# Swapping nanobody side chains against a J domain

The target is the J domain of curved DNA-binding protein from Coxiella burnetii.

Target sequence: DYYKILGVSRDATADEIKKSYRKLARKYHPDVSSEPNAEEKFKQVKEAYEVLKDVEKRKAYDAIG

Starting nanobody: QVQLVESGGGLVQPGGSLRLSCAASGFTSGPNLIAWFRQAPGKEREGVSWLVLSNGTATYVDSVKDRFTISRHNANNTVYLQMNMLKPEDTAIYYCAAFGLVYRGGLLHFLSYWGQGTQVTVSS

Folding the sequences together gives this model.
């Protein structure tokens, strides 16, 4: 669930999604993170943002349920 | 290789009907959602209708509600958009799009595929 990956509600605004993305991308950035599986988490955070920032993709994602 | 091929566009008079077809091929597991979009000259592309393939749920943008019907035959990989009571405002390039979610290597991927578009012109 992309909303869970970004830690935002399904009603999140574009700004809330962007802010959460920036926070998590910095946290998991492979150059600086010591978190286990940081690279995988970083990829998932990026994928979630790429889908939810795009109005057409977000509507499709929500419709799939 | 995934391909979406639209057909059925053309020139029609106001009040007329057209049926668009979207033939999908090359899917390994099939998409979760098929949708129709349209783009009129000088306007942003807009969603028209969405069909959830798992349960058959169909939704529509308000401007086409009760005039357009999205459907799929279970026996083939073709999705249709029946367009009735057409108006000049419906003139646009109509695109078929397919969307899916897959897990690969523990990562969730969102896949999107688009057709080339088919022209619909409503004019007297």
């Amino acid at each position: 669930d992309y909303y869970k990956i970004l830690g935002v509600s399904r009603d999140a605004t574009a700004d809330e999604i962007k802010k959460s993305y920036r926070k998590l991308a910095r946290k998991y950035h492979p150059d600086v993170s010591s978190e286990p599986n940081a690279e995988e988490k970083f990829k998932q955070v990026k994928e979630a943002y790429e889908v939810l920032k795009d109005v057409e993709k977000r509507k499709a994602y929500d419709a799939i349920g | 290789q995934v391909q979406l091929v639209e057909s059925g566009g053309g020139l029609v008079q106001p009040g007329g009907s057209l049926r668009l077809s979207c033939a999908a091929s090359g899917f390994t597991s099939g998409p979760n959602l098929i949708a129709w979009f349209r783009q009129a000259p000088g306007k942003e592309r807009e969603g028209v209708s969405w069909l959830v393939l798992s349960n058959g749920t169909a939704t529509y943008v308000d401007s086409v509600k009760d005039r357009f019907t999205i459907s799929r035959h279970n026996a083939n990989n073709t999705v249709y958009l029946q367009m009735n009571m057409l108006k000049p405002e419906d003139t646009a390039i109509y695109y078929c799009a397919a969307f899916g979610l897959v897990y690969r290597g523990g990562l969730l991927h969102f896949l999107s595929y688009w057709g080339q578009g088919t022209q619909v012109t409503v004019s007297s």

The site is helical, with a largely nonpolar patch (target Tyr2, Val51, Ala60, Tyr61, Ala63 and Ile64) and polar neighbors (Glu40, Lys43, Gln44, Glu47, Glu56, Lys57 and Lys59). The nanobody meets it with its three CDR loops and some framework residues. Numbering is sequential along each chain.

All structures and effects on binding here are computed predictions, not measurements. Every swap is in the nanobody, and each trial is compared with the template, the best design so far.

## Trial 1

Problem: Phenylalanine goes in place of Leu33, Leu101 and His109. Leu33 packs on target Ala60, Ala63 and Ile64, Leu101 on Tyr61 and Ile64, and His109 grazes Tyr2 and Glu47. What follows?

Solution: The swaps are predicted to impair binding severely, leaving no reliable pose. Rigid rings may not fit where the leucines sit. The template stays.

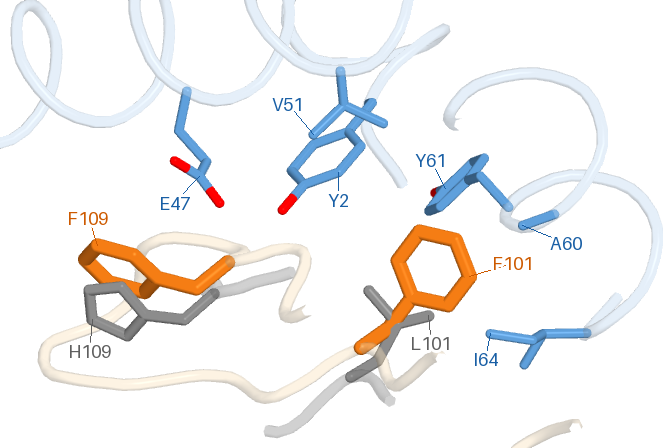
Phe101 and Phe109 laid onto the template's pose near target Tyr2, Tyr61 and Ile64, with old side chains gray, new ones orange and target residues blue. The close-ups each come from a single predicted structure, whose polar contacts are dashed; the description keeps to bonds found in a majority of the models.

## Trial 2

Problem: CDR3 takes isoleucine in place of Phe99, valine for Gly100, aspartate for Phe110 and tryptophan for Ser112. Phe99 rests on target Ala60, while Gly100 brushes Ile64 and Ser112 brushes Lys57. Phe110 packs against Tyr2, Val51, Lys57 and Tyr61, its backbone hydrogen-bonding to Tyr2 and Glu47. How does binding respond?

Solution: This set is predicted to destabilize the complex greatly, and its placement is uncertain. Putting a charge in Phe110's largely nonpolar seat is a plausible cause. Nothing carries forward.

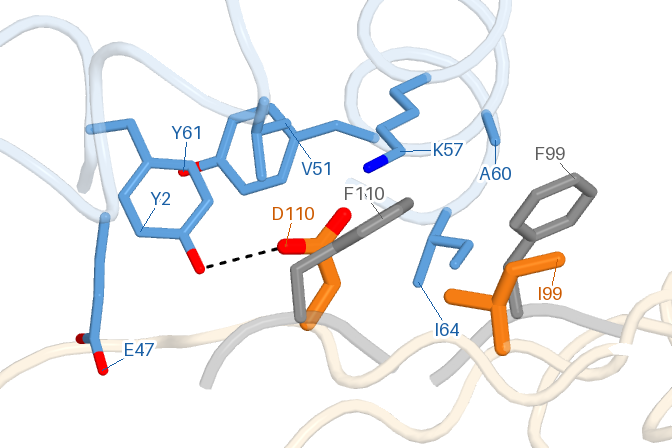
Asp110 and Ile99 with target Tyr2, Val51, Ala60 and Tyr61.

## Trial 3

Problem: Try leucine in place of Trp50, valine for Phe99, glutamine for Tyr103 and tyrosine for Leu107. On the target, Trp50 lies against Lys59, Phe99 against Ala60, and Leu107 against Glu40 and Gln44; Tyr103 skims Asp1. What is the effect?

Solution: The variant is predicted to impair binding sharply and is dropped. No dependable pose emerges, but the smaller residues at 50 and 99 may leave gaps.

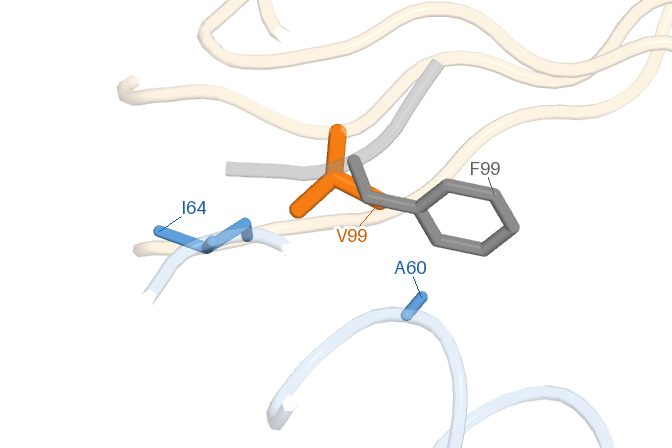
Val99 laid onto the template's pose beside target Ala60 and Ile64.

## Trial 4

Problem: CDR1 takes aspartate in place of Asn32, and CDR3 phenylalanine in place of Leu101. Both old residues touch target Ile64, and Leu101 also meets Tyr61. How does the pair fare?

Solution: It is predicted to destabilize the complex badly, with no trustworthy pose, so the template stands. Phe101 recurs from trial 1 and is suspect, though a carboxylate beside Ile64 could also cost.

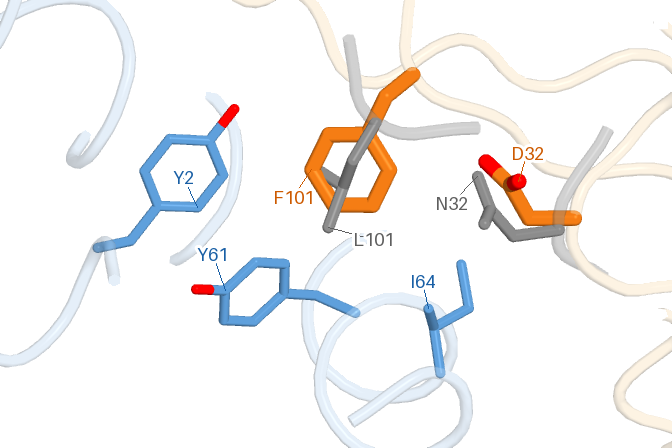
Phe101 and Asp32 with target Tyr2, Tyr61 and Ile64.

## Trial 5

Problem: Consider phenylalanine in place of Leu33, lysine for Gly100 and leucine for Tyr103. Leu33 covers target Ala60, Ala63 and Ile64; Gly100 just reaches Ile64, and Tyr103 just reaches Asp1. What happens?

Solution: These swaps are predicted to impair binding heavily and are discarded. The pose is unresolved; Phe33 and Lys100 may crowd the helix around target Ile64.

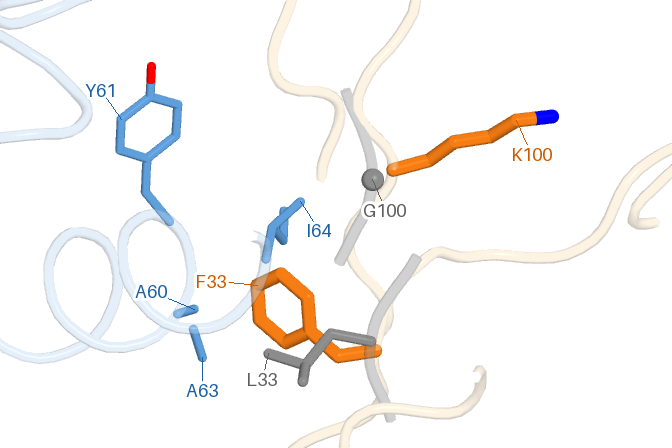
Phe33 and Lys100 near target Ala60, Ala63 and Ile64.

## Trial 6

Problem: Serine goes in place of Asn32, asparagine replaces Val52, lysine Asn55 and threonine Val102. Asn32 packs on target Ile64, Val52 grazes Ala63, and the others have no lasting contact. Does binding shift?

Solution: Predicted binding is essentially unchanged, and the template stays. Ser32 still touches Ile64, while Lys55 and Thr102 make no stable contact. Asn52 hydrogen-bonds to the backbone of target Ala63 and Ile64. Those bonds may be worth little, or the other swaps may offset them.

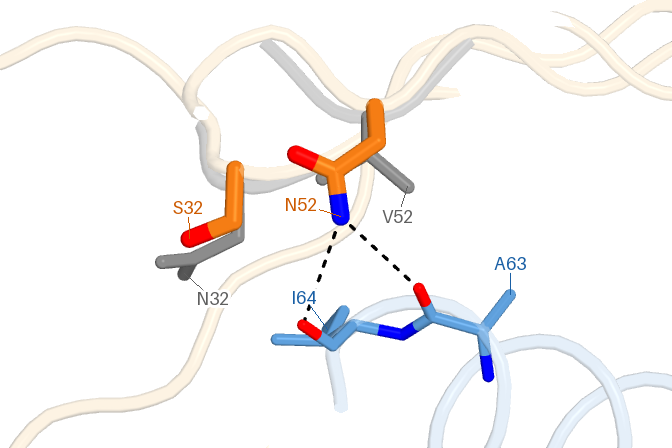
Asn52 and Ser32 beside target Ala63 and Ile64.

## Trial 7

Problem: Now put asparagine in place of Val52, which grazes target Ala63, and isoleucine in place of Leu107, which packs on Glu40 and Gln44. What do you expect?

Solution: The pair is predicted to improve binding and becomes the template. Asn52 again bonds to the backbone of target Ala63 and Ile64, where a helix end can offer free carbonyls. Ile107 keeps leucine's contacts and adds Lys43, perhaps because its branching better fits the carbon stems of these polar residues. Neither swap is tested alone, so the credit cannot be divided.

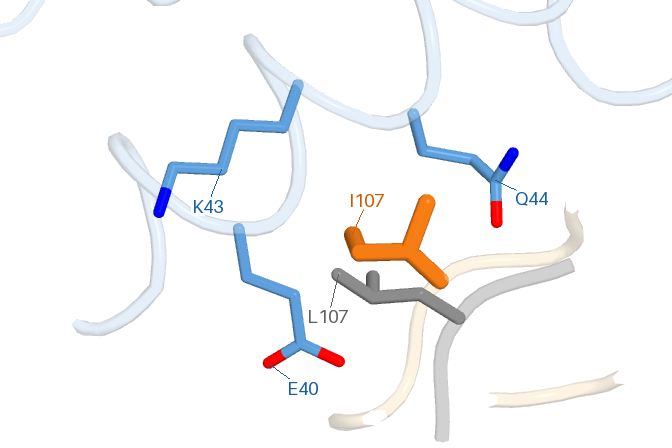
Ile107 with target Glu40, Lys43 and Gln44.

## Trial 8

Problem: Glycine goes in place of Leu101, now against target Tyr2, Tyr61 and Ile64. Leucine goes in place of Ile107, which meets Glu40, Lys43 and Gln44. What results?

Solution: The change is predicted to destabilize the complex severely, without a credible pose, and is set aside. The starting design accommodates Leu107, so the likelier cause is Gly101, which removes a nonpolar side chain and may loosen the loop.

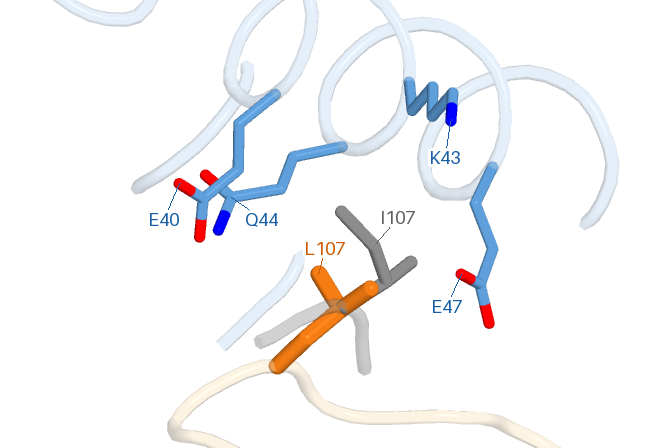
Leu107 with target Glu40, Lys43, Gln44 and Glu47.

## Trial 9

Problem: Take glutamine in place of Tyr103, which has no persistent contact, and arginine in place of both Gly106 and Phe110. Gly106 brushes target Gln44; Phe110 sits among Tyr2, Val51, Lys57, Ala60 and Tyr61. How does the complex respond?

Solution: These swaps are predicted to impair binding drastically, with the pose in doubt. Like aspartate before it, arginine probably suits Phe110's nonpolar surroundings poorly. The template holds.

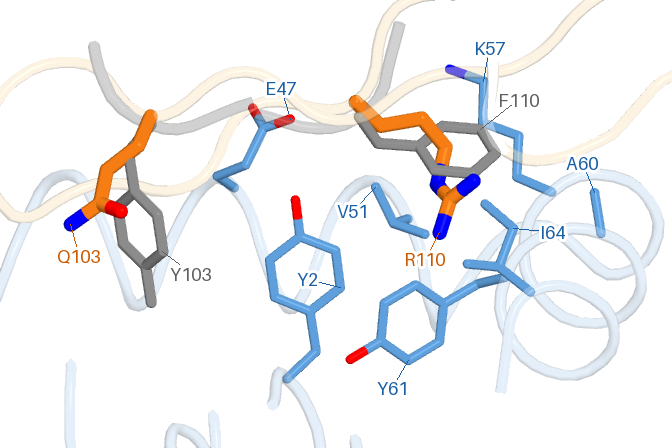
Arg110 and Gln103 laid onto the template's pose, with target Tyr2, Val51 and Tyr61.

## Trial 10

Problem: Lysine goes in place of Asn32, arginine replaces Ser54, tyrosine His109 and glutamate Ser112. Asn32 touches target Ile64, His109 skims Tyr2 and Glu47, and neither serine holds a contact. What changes?

Solution: Together they are predicted to stabilize the complex, and all enter the template. Glu112 forms a salt bridge with target Lys57, and Tyr109 packs on Glu47. Lys32 keeps the Ile64 contact, which Arg54 only grazes. The charge pair is an appealing explanation, but it is not isolated.

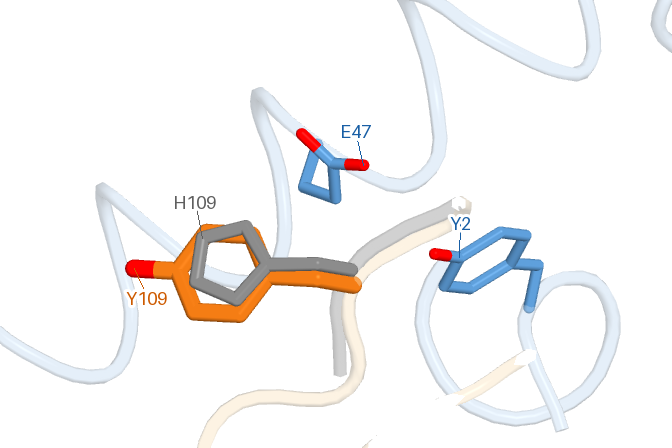
Tyr109 beside target Tyr2 and Glu47.

## Trial 11

Problem: CDR1 takes serine in place of Gly30 and isoleucine for Pro31, neither in regular contact with the target. CDR3 takes asparagine for Leu108, which packs on target Tyr2 and bonds through its backbone to Tyr2 and Gln44. What is the outcome?

Solution: The trio is predicted to improve binding and forms the new template. Ser30 and Ile31 make no lasting contact, and Asn108 keeps only the backbone bond to Tyr2. However, Leu101 gains packing on target Tyr2, Gly106 a backbone bond to Gln44, and Ile107 packing on Glu47, while Tyr109 loses its hold there. CDR3 may settle more favorably, though the contacts do not reveal which swap matters.

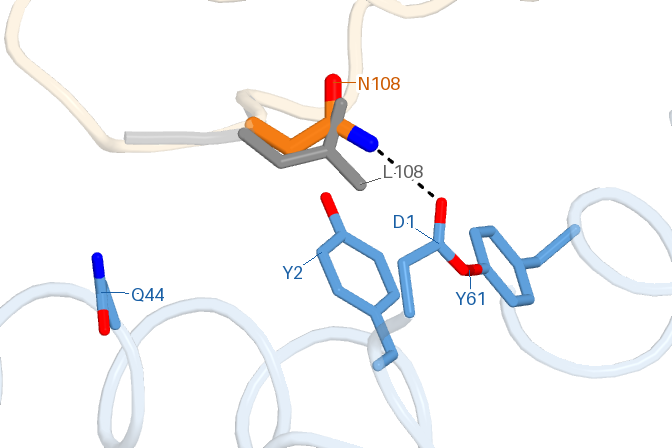
Asn108 with target Asp1, Tyr2, Gln44 and Tyr61.

## Trial 12

Problem: Try isoleucine in place of Leu33, tyrosine for Arg54 and glycine for Ile107. Leu33 lies on target Ala60, Ala63 and Ile64, Arg54 brushes Ile64, and Ile107 lies on Lys43, Gln44 and Glu47. How does this compare?

Solution: It is predicted to destabilize the complex markedly, yielding no reliable pose, and is not kept. Glycine cannot supply Ile107's packing, and position 33 may need leucine's particular shape.

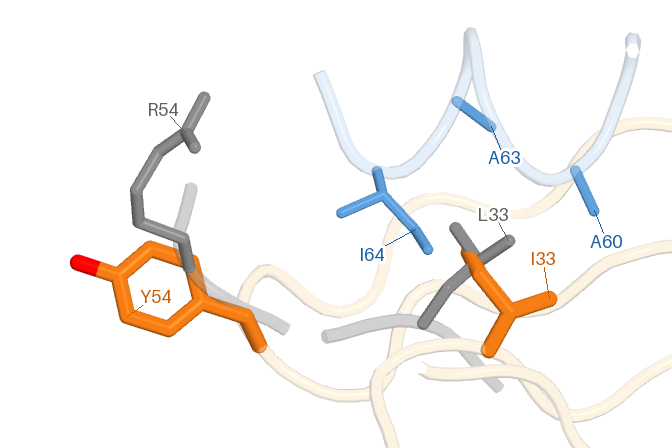
Ile33 and Tyr54 near target Ala60, Ala63 and Ile64.

## Trial 13

Problem: Aspartate goes in place of Asn52, proline replaces Arg54 and histidine Gly105. Asn52 bonds to the backbone of target Ala63 and Ile64, Arg54 skims Ile64, and Gly105 skims Glu40. What follows?

Solution: The swaps are predicted to impair binding greatly, and the template remains. The pose is uncertain, but aspartate cannot donate hydrogen bonds to carbonyls as asparagine can, and proline may distort CDR2.

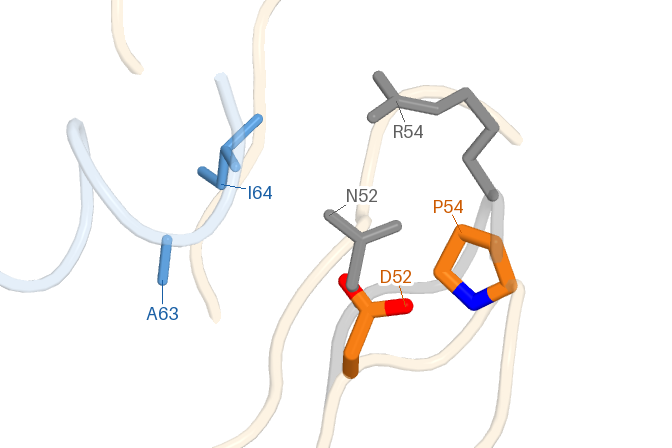
Asp52 and Pro54 beside target Ala63 and Ile64.

## Trial 14

Problem: Consider arginine in place of Gly100, serine for Gly106 and phenylalanine for Ile107. Gly100 grazes target Ile64, Gly106's backbone bonds to Gln44, and Ile107 packs on Lys43, Gln44 and Glu47. What happens?

Solution: The set is predicted to destabilize the complex substantially and is dropped. Arg100 finds no steady partner, Ser106 bonds to target Glu40 instead of Gln44, and Phe107 misses Lys43. Leu101 loses target Tyr2, while Phe110 trades Lys57 for Ala60 and Ile64. The loop appears to shift, and its new contacts seemingly fail to compensate.

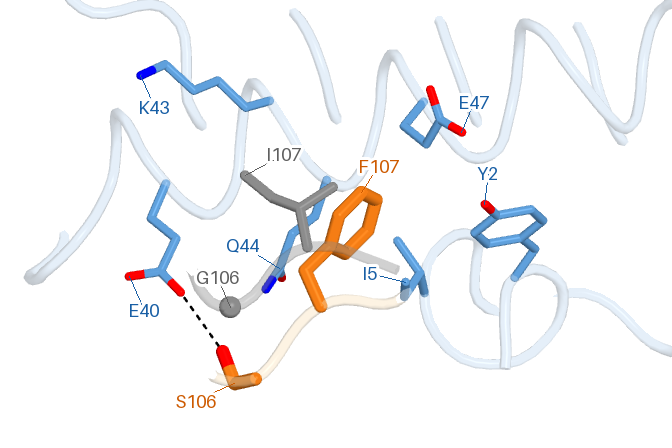
Phe107 and Ser106 with target Glu40, Lys43, Gln44 and Glu47.

## Trial 15

Problem: Isoleucine goes in place of Lys32, histidine replaces Tyr109 and glutamate Phe110. Lys32 touches target Ile64, and Tyr109 brushes Tyr2 and Glu47. Phe110 packs on Val51, Lys57 and Tyr61, with backbone bonds to Tyr2 and Glu47. What is the effect?

Solution: This variant is predicted to impair binding severely and cannot be placed with confidence. Earlier templates accommodate His109, so suspicion falls mainly on another charge at 110, though Ile32 may contribute. The template stays.

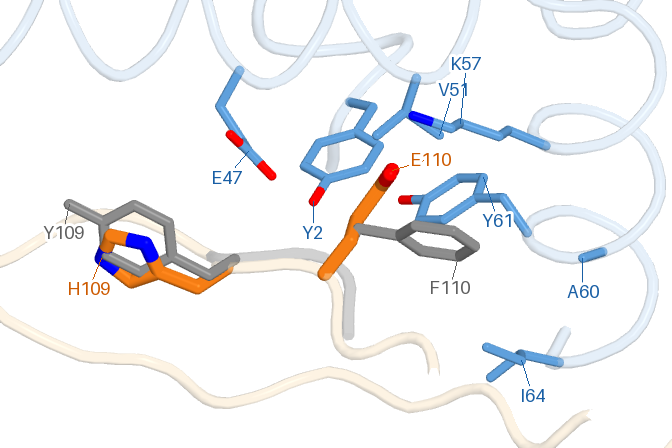
Glu110 and His109 laid onto the template's pose near target Tyr2, Glu47, Val51 and Tyr61.

## Trial 16

Problem: CDR3 takes histidine in place of Gly105, phenylalanine for Gly106, leucine for Ile107 and serine for Asn108. Gly105 grazes target Glu40, and Ile107 meets Lys43, Gln44 and Glu47. The backbones of Gly106 and Asn108 bond to Gln44 and Tyr2, respectively. How does it fare?

Solution: The swaps are predicted to destabilize the complex strongly and are discarded. Phe106 keeps the Gln44 bond, but His105 holds no contact, Leu107 loses Glu47, and Ser108 only skims Tyr2 and Glu47. Replacing both glycines may strain the loop.

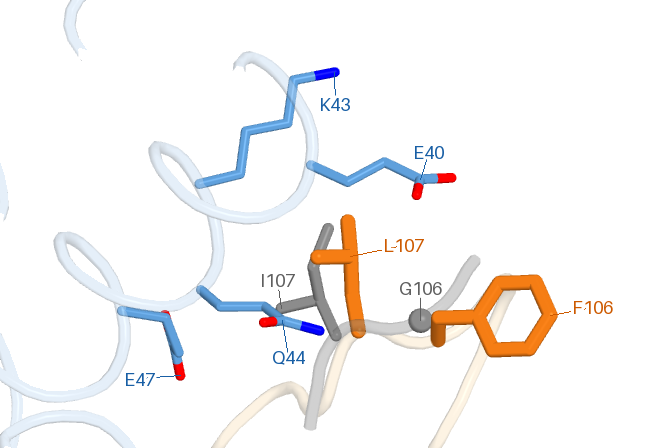
Leu107 and Phe106 with target Glu40, Lys43, Gln44 and Glu47.

## The resulting design

The best design comes from trial 11 and carries the swaps of trials 7, 10 and 11. Together they are predicted to improve binding greatly over the start, with a confidently modelled interface.

Final sequence: QVQLVESGGGLVQPGGSLRLSCAASGFTSSIKLIAWFRQAPGKEREGVSWLNLRNGTATYVDSVKDRFTISRHNANNTVYLQMNMLKPEDTAIYYCAAFGLVYRGGINYFLEYWGQGTQVTVSS

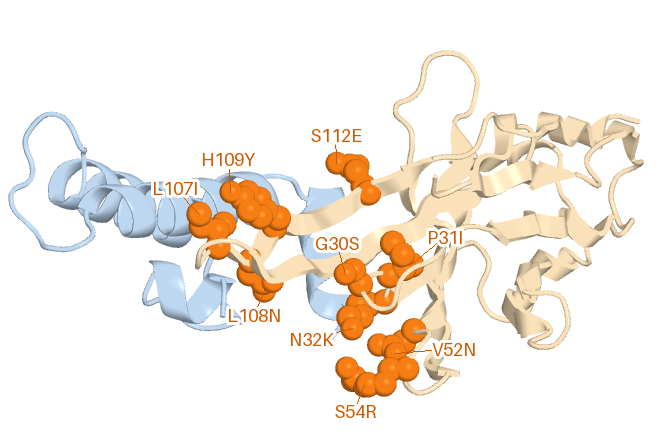
The whole final complex, with the target pale blue, the nanobody pale orange and side chains that differ from the start as orange spheres.

## What this target wants

The predictions favor close-fitting nonpolar side chains at the core: nanobody Leu33 and Phe99 over target Ala60, Leu101 against Tyr2, Tyr61 and Ile64, and Phe110 against Val51, Lys57 and Tyr61. Isoleucine suits position 107, along target Lys43, Gln44 and Glu47.

Around this core, they favor an amide at 52 for the backbone of target Ala63 and Ile64, and an acid at 112 for Lys57. Nanobody backbone bonds run from Gly106 to Gln44, Asn108 to Tyr2, and Phe110 to Tyr2 and Glu47. Lys32 rests on target Ile64, while framework Phe37 and Gly47 meet target Glu56.

They disfavor charge at 110, rings at 33 and 101, stripping 101 or 107 to glycine, an acid at 52, and replacing the glycines at 100, 105 and 106. Every trial combines swaps, so these preferences remain inferences.